Scientist: Which surface does the binder cover on this Streptomyces transcriptional regulator? Here are the sequences.

Target: MLATRLSAMLPGVATVRVTLRDPRMGWPRIDASAHDEHGKRVRVSHAQSQVAARWIIRAHPEAGWQQSRAFNLRTAELDADGGR

Starting binder, an 86-residue minibinder: SPLEEEYEDDPRDAVLDNLEGEEDPEIQRILRRVEAASLEQAERIFDEILRKMDATEDEEMDQSYARLLFRANRVINRHKRERAAQ

Predicted structure:
């Protein structure tokens, strides 16, 4: 369901990369970038990026976010090497 | 520096901010505040909506908050375009 909701909100996007900035100073800073199936950047609005990032983070409560991680909309999986 | 096509309405935000038929009184109240907001107020309301979205377990409320975010983003970008034109 996550991948379906993201695909509806983000047409033409194959991958969303989520970055959590240092959370020590209150609310974490969350950035998301979107790329098509060829790896080319797709423009999304700030609101789209914030919604997408939060949905991805919420769906993966066990994930570490010390480095950015990519969610694949086709496979519905986080990057297998995301923490390595 | 990448200005300012970034302040234009994203067509996807305009489709995604459909609040027609929304009946929840809290959502309606936030919408009215967003539509009447200054730039600084809209930025604060944007952050308020994010916090409410993070706090809710209700899927329908989550989606309503997401639509409010899309509307608030359009309001913020409208204000930024207006100030850049001055």
């Amino acid at each position: 369901m996550l991948a379906t909701r993201l695909s509806a909100m983000l047409p033409g996007v194959a991958t969303v990369r989520v970055t959590l900035r240092d959370p020590r100073m209150g609310w974490p800073r969350i950035d998301a970038s979107a790329h098509d199936e060829h790896g080319k950047r797709v423009r999304v609005s700030h609101a789209q990026s914030q919604v997408a990032a939060r949905w991805i983070i919420r769906a993966h409560p066990e994930a570490g976010w010390q480095q950015s991680r990519a969610f694949n909309l086709r496979t519905a999986e986080l990057d297998a090497d995301g923490g390595r | 520096s990448p200005l300012e096509e970034e302040y234009e309405d994203d067509p996807r935000d305009a489709v995604l901010d459909n609040l027609e038929g929304e009946e929840d009184p809290e959502i309606q109240r936030i919408l009215r505040r967003v539509e009447a907001a200054s730039l600084e107020q809209a930025e604060r309301i944007f952050d308020e909506i994010l916090r409410k979205m993070d706090a809710t377990e209700d899927e329908e409320m989550d989606q309503s908050y997401a639509r409010l975010l899309f509307r608030a983003n359009r309001v913020i970008n409208r204000h930024k375009r207006e100030r850049a034109a001055q």

Colleague: A mostly helical patch of the target. Met9, Ala47, Val51 and Trp55 offer nonpolar surface, bordered by Arg5, Arg54, Arg58 and a loop running from Arg43 to Ser45. The binder meets it mainly with helices 1, 3 and 4. All structures and binding outcomes here are computed, not measured.

Scientist: Will the target be bound less tightly after L16W?

Colleague: No, about equally tightly, by prediction. In helix 1, Leu16 rests on the target's Met9 and Gln48. Tryptophan keeps Met9 and trades Gln48 for Ala8, apparently an even exchange. The baseline, our best design so far, stays.

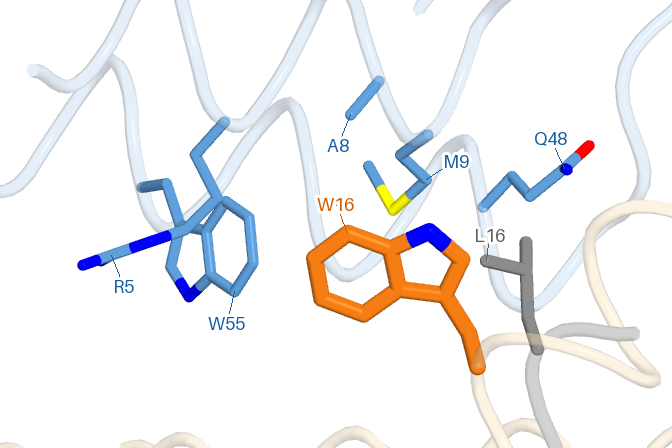
L16W, with the old side chain gray, the new one orange, and target Arg5, Ala8, Met9, Gln48 and Trp55 blue. In every panel, a dashed line is a polar contact in that particular model; the discussion ignores those that don't recur across predictions.

Scientist: Is E6I/L69W a gain, a loss or neutral?

Colleague: A large predicted loss. Glu6 in helix 1 only grazes target Arg43, and Leu69 in helix 4 grazes target Ala47 and Val51. The new design has no reliable placement on the target. Tryptophan may crowd the interface, but either change could be responsible.

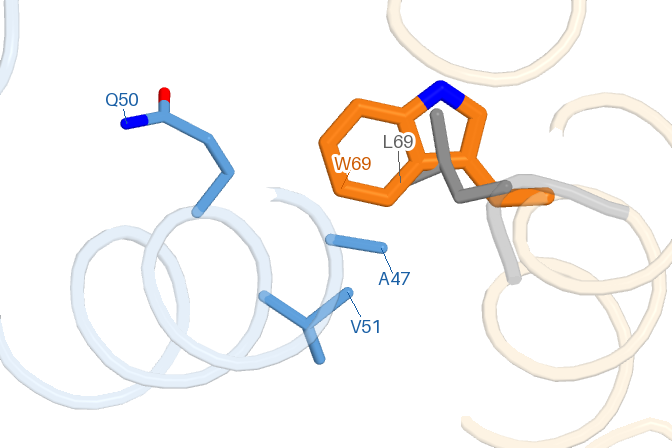
L69W beside target Ala47, Gln50 and Val51.

Scientist: How would you characterise the effect of F46A?

Colleague: Unfavourable: predicted binding suffers. Phe46 in helix 3 lies against the target's His46, Ala47 and Gln50, while alanine holds no lasting contact. Binder Leu69 now rests on target Ala47, but that seems not to make up for the missing ring.

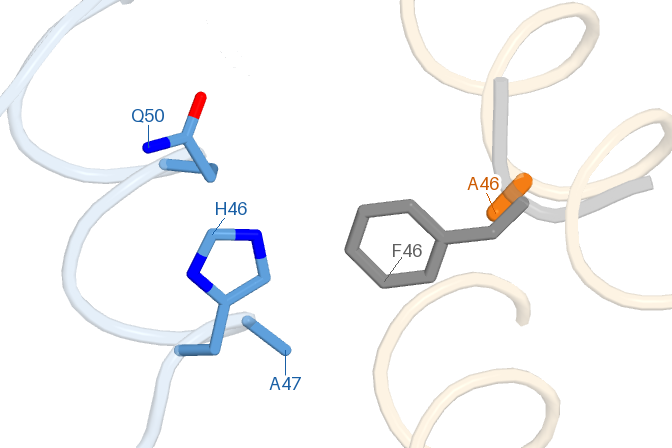
F46A beside target His46, Ala47 and Gln50.

Scientist: How would L69K change engagement with the target?

Colleague: It greatly weakens modelled engagement, leaving no trustworthy pose. Although leucine only brushes the target's Ala47 and Val51, those neighbours are nonpolar, and a charge beside them is probably costly.

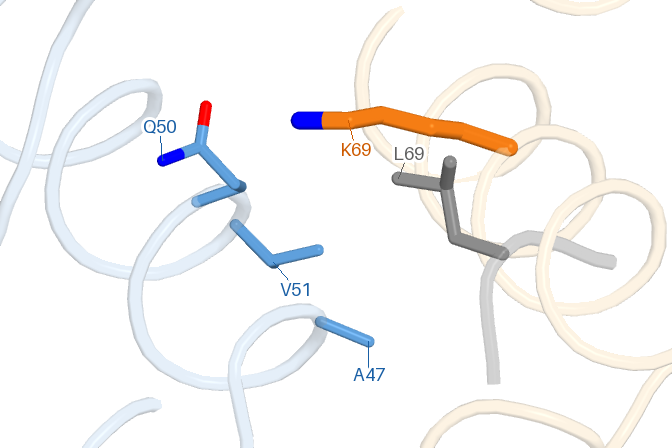
L69K beside target Ala47, Gln50 and Val51.

Scientist: What would you expect D10K to do to binding strength?

Colleague: Probably nothing much. Asp10 in helix 1 touches target Ser45, whereas lysine lies against target Arg43. That puts like charges together, which may be tolerable where water can screen them. We keep the starting design.

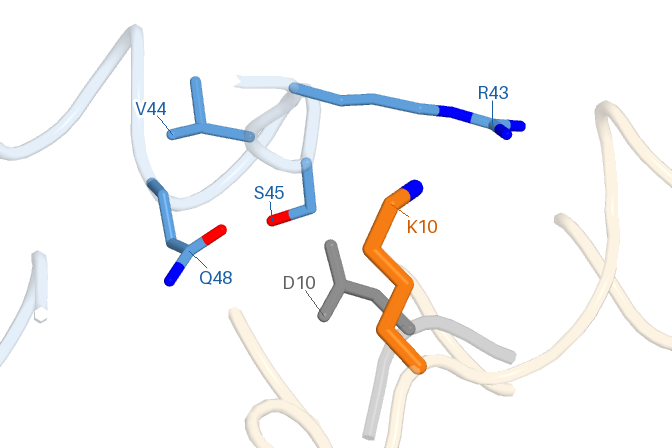
D10K beside target Arg43, Val44, Ser45 and Gln48.

Scientist: Does L50R make binding less tight?

Colleague: Yes, the prediction is weaker. Leu50 in helix 3 leans on target Arg54, but arginine only skims target Pro28 and Gln50, and binder Leu16 loses target Gln48. A long, positive side chain may fit poorly beside the target's own arginine.

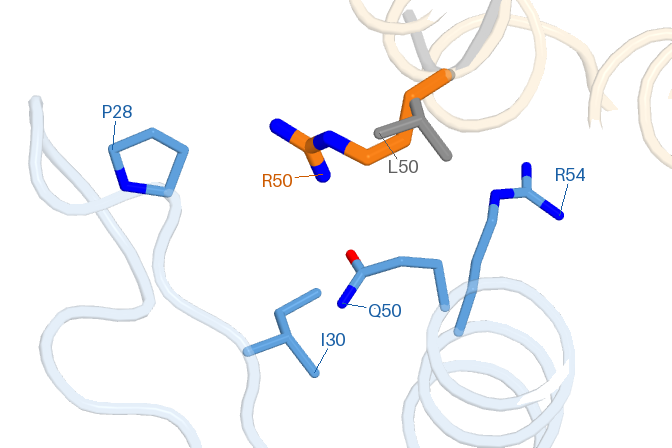
L50R beside target Pro28, Ile30, Gln50 and Arg54.

Scientist: What label does R12V/D54Y get?

Colleague: A predicted loss. In helix 1, valine keeps Arg12's contact with target Pro11 but drops its hydrogen bond to the backbone of target Arg43. In helix 3, tyrosine replaces Asp54's salt bridge to target Arg54 with packing against that arginine and Ile30. Either lost polar link could matter.

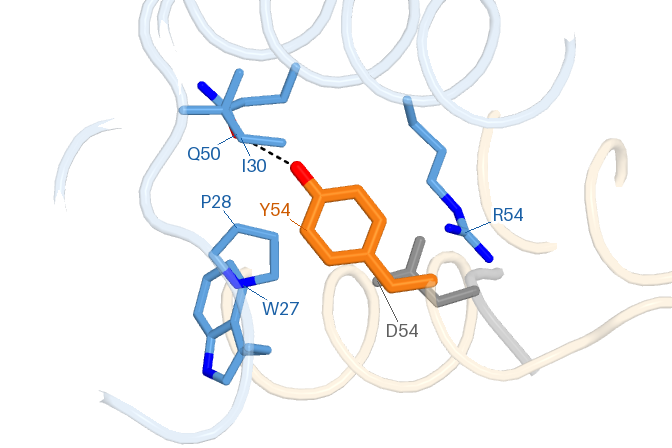
D54Y beside target Trp27, Pro28, Ile30, Gln50 and Arg54.

Scientist: Characterise E6K/F70P for me.

Colleague: Neutral: predicted binding is about unaltered, so the baseline stands. Lys6 gives up a faint touch on target Arg43. Phe70 in helix 4 covers target Met9, Ala47, Gln48 and Val51, and proline keeps none of that. Binder Arg12 shifts onto target Arg43 and Val44, while binder Phe46 loses contacts. With proline also liable to disrupt a helix, the contacts don't explain this result.

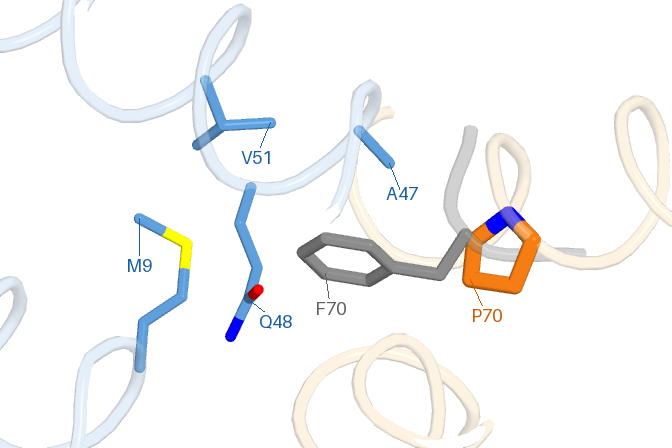
F70P beside target Met9, Ala47, Gln48 and Val51.

Scientist: What does L50S do to engagement?

Colleague: It strengthens predicted engagement and becomes the baseline. Serine still touches target Arg54. Binder Asp13 gains a hydrogen bond to target Gln48, and binder Leu69 settles on target Val51 as binder Met53 leaves it. The smaller side chain may let the helices seat better.

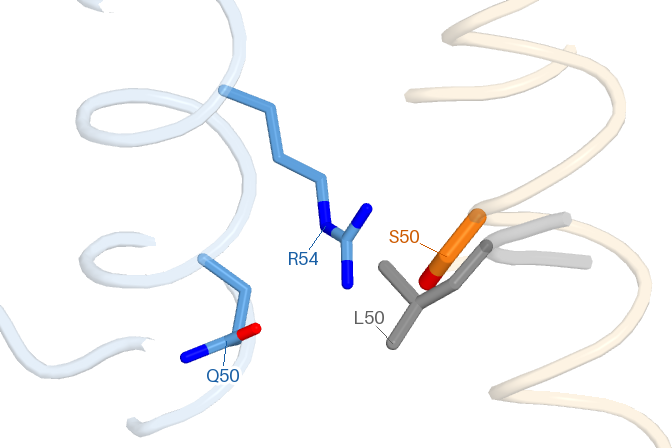
L50S beside target Gln50 and Arg54.

Scientist: What do you expect from L16W/M53W?

Colleague: Probably stronger binding, and both changes are carried forward. Trp16 reaches target Arg5, Ala8, Met9 and Trp55. In helix 3, Met53 touches target Arg54, while Trp53 spreads across Val51, Arg54, Trp55 and Arg58, keeping the backbone hydrogen bond to Arg58. Binder Thr56 also bonds to that arginine, though binder Asp62 loses its links to target Arg5 and Trp55. Broad rings suit nonpolar surface and arginine side chains, but neither change is tested alone on this baseline.

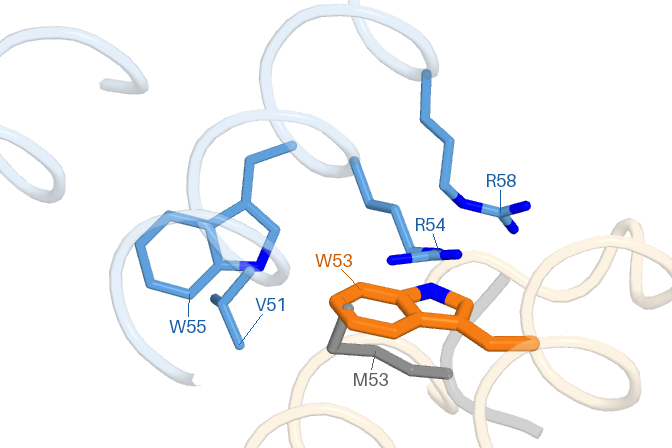
M53W beside target Val51, Arg54, Trp55 and Arg58.

Scientist: Is the target held less tightly after F46Y?

Colleague: Yes, far less tightly in the model. Tyrosine gains a hydrogen bond to target His46 but loses phenylalanine's contact with target Gln50, and binder Leu69 comes off target Val51. Accommodating the hydroxyl may displace the ring and disturb nearby packing.

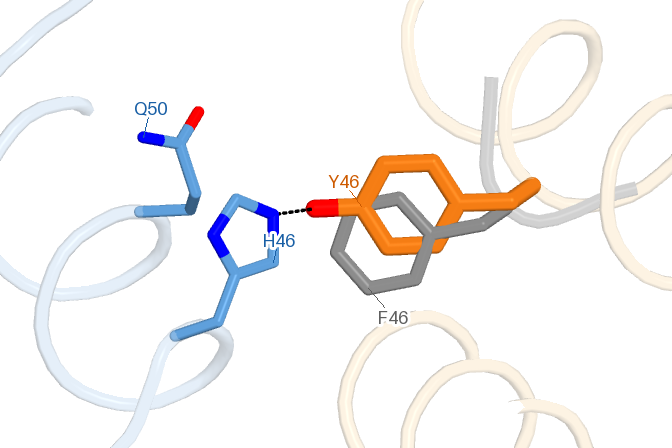
F46Y beside target His46 and Gln50.

Scientist: Gain, loss or neutral for P11E/D58G?

Colleague: A predicted gain, giving a new baseline. Binder position 11, in helix 1, has no stable target contact either way. In the binder's loop, Asp58 grazes target Arg58, whereas glycine makes a backbone hydrogen bond to it, replacing Thr56's. Binder Glu8 and Asp9 gain salt bridges to target Arg43, though binder Trp16 loses target Trp55. Removing proline may reshape helix 1, and glycine may relax the loop, but their effects can't be separated.

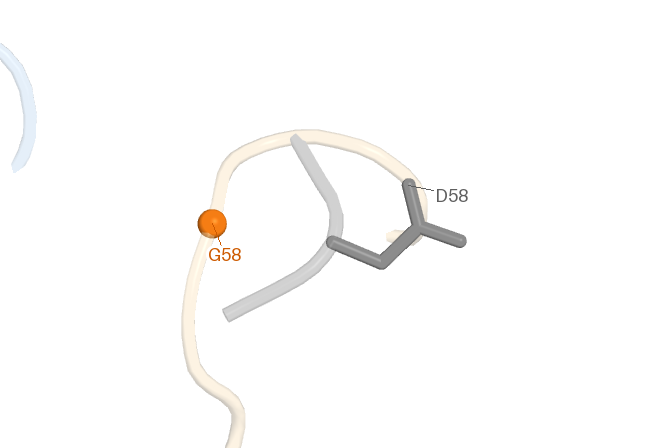
D58G, with no target residue near enough to be drawn.

Scientist: How would you describe the effect of R12Y/L69E?

Colleague: Strongly unfavourable for predicted binding, and the pose shifts. Arg12 lies on target Gln48, near Arg43, while tyrosine touches Ser45 instead. Glu69 loses leucine's contact with target Val51, and binder Glu8 loses its bridge to target Arg43. Charge at position 69 is again a suspect, though tyrosine may contribute.

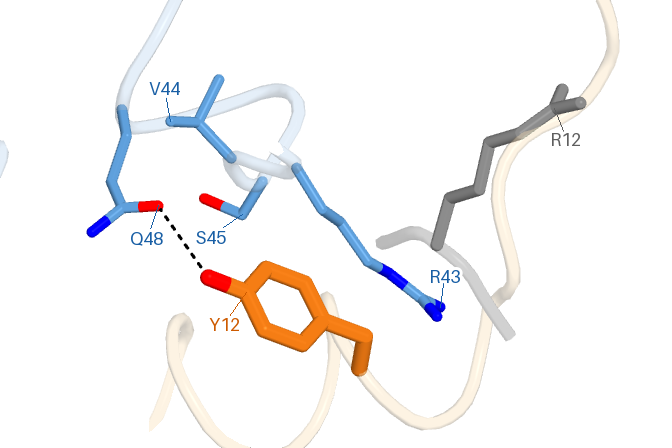
R12Y beside target Arg43, Val44, Ser45 and Gln48, with the old binder laid onto the new pose.

Scientist: How would D9E/W53L alter engagement?

Colleague: It sharply weakens predicted engagement. Glu9 keeps target Ser45 but trades aspartate's salt bridge with Arg43 for a hydrogen bond to the backbone of His46. Leu53 keeps target Val51 and Arg54 but lacks tryptophan's packing on Trp55 and Arg58. The binder's Gly58 also loses its bond to target Arg58. Both ends of the interface change, so either could be the cause.

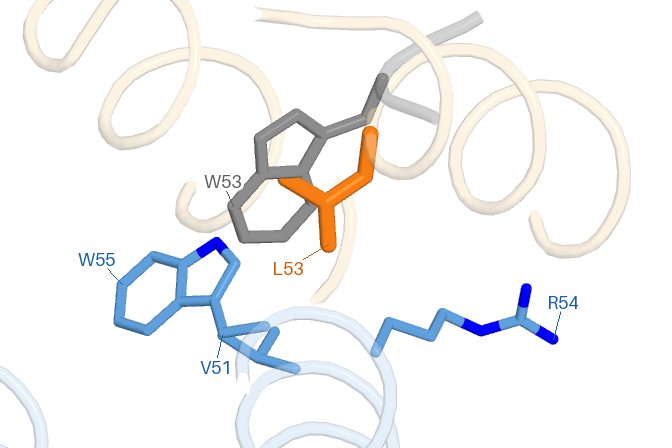
W53L beside target Val51, Arg54 and Trp55, with the old binder laid onto the new pose.

Scientist: What would R12E/D62M do to binding strength, if anything?

Colleague: Probably weaken it greatly, with a different pose. Glu12 removes a positive charge near target Arg43, but loses target Gln48 and finds no steady partner. In helix 4, Met62 touches target Arg5 in place of Asp62's salt bridge to Arg58. Either loss might unseat the binder.

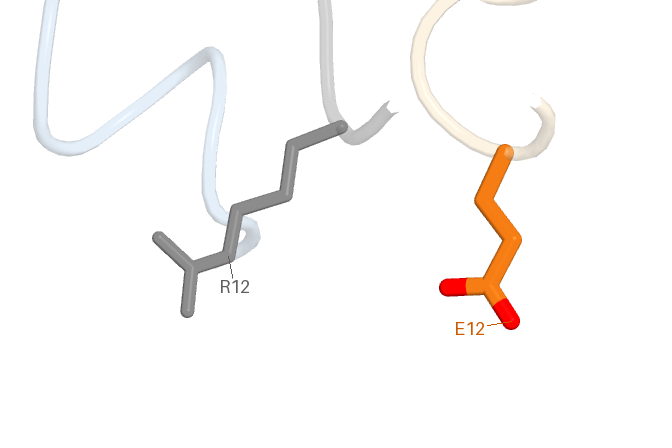
R12E, with the old binder laid onto the new pose and no target residue near enough to be drawn.

Scientist: Will binding be less tight after E5D/D62P?

Colleague: Yes, much less by prediction, and no dependable pose emerges. Glu5 in helix 1 rests on target Arg43, and aspartate has less reach. Proline cannot make Asp62's salt bridge to target Arg58 and may distort helix 4. Both explanations remain open.

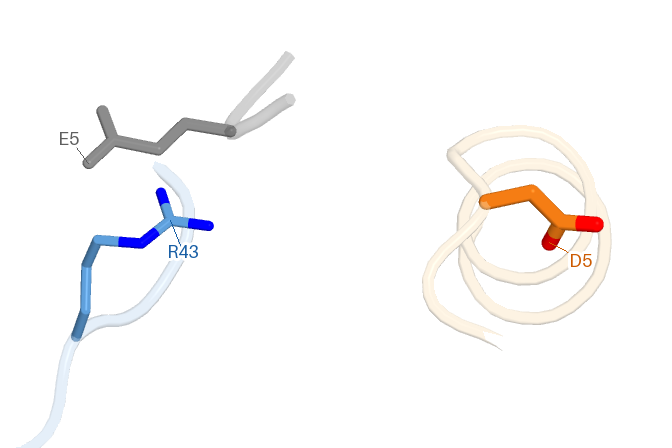
E5D beside target Arg43, with the variant laid onto the earlier design's pose.

Scientist: How would you label W16V/F46L?

Colleague: A large predicted loss. Trp16 covers target Ala8 and Met9, but valine hardly reaches Met9. Leucine retains none of Phe46's packing on target His46, Ala47 and Gln50. Binder Arg51 picks up target Trp27, yet shrinking both aromatic residues presumably leaves too much uncovered.

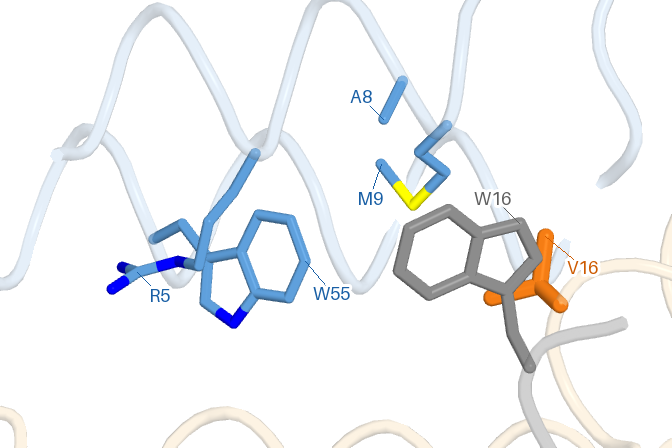
W16V beside target Arg5, Ala8, Met9 and Trp55.

Scientist: And how would you characterise S50Y?

Colleague: Very unfavourable for modelled binding. Serine now only brushes target Arg54, while tyrosine presses against Trp27, Ile30, Gln50 and Arg54. However, binder Trp53 loses its packing on target Arg58, and binder Glu5 takes over Glu8's bridge to target Arg43. Bulk here may lever the binder away from better contacts.

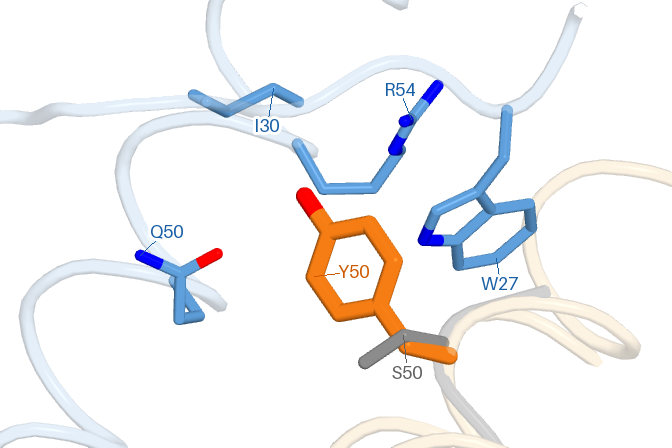
S50Y beside target Trp27, Ile30, Gln50 and Arg54.

Scientist: Which design comes out best overall?

Colleague: The one carrying P11E/L16W/L50S/M53W/D58G. It is predicted to bind far better than the start, with a confidently modelled interface.

Final binder: SPLEEEYEDDERDAVWDNLEGEEDPEIQRILRRVEAASLEQAERIFDEISRKWDATEGEEMDQSYARLLFRANRVINRHKRERAAQ

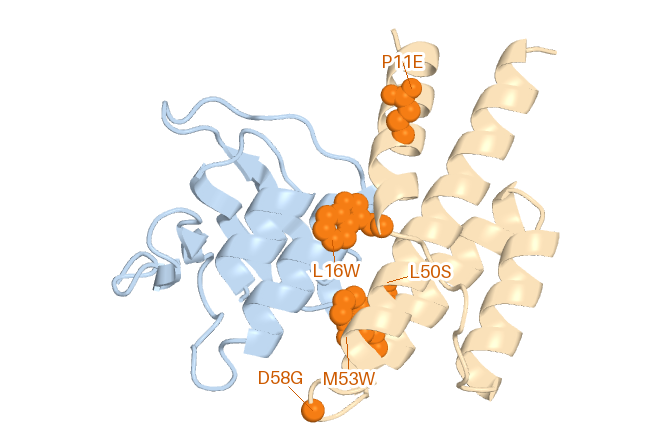
The final complex, with the target pale blue, the binder pale orange and side chains that differ from the start as orange spheres.

Scientist: So what does this target want from a binder?

Colleague: The predictions favour nonpolar packing in the middle and acidic partners for the bordering arginines. The clearest preferences are phenylalanine at binder position 46, against target His46, Ala47 and Gln50; leucine at 69, by target Val51; and a small serine at 50.

Other support comes from combined changes. It favours tryptophan at 53, across target Val51, Arg54, Trp55 and Arg58, and a large hydrophobic residue at 16, over target Met9. On the binder, Glu8 and Asp9 pair with target Arg43, Asp54 with target Arg54, and Asp62 with target Arg58. Glu11 and Gly58 help as a pair. Binder Phe70 covers much of the centre, but is not shown to be essential.

The predictions argue against bulk at 50, charge at 69, and shrinking the ring at 46 or adding a hydroxyl to it. They also suggest caution in replacing binder Arg12 or the salt-bridging aspartates, since every design that does so fares worse, though always with a second change present.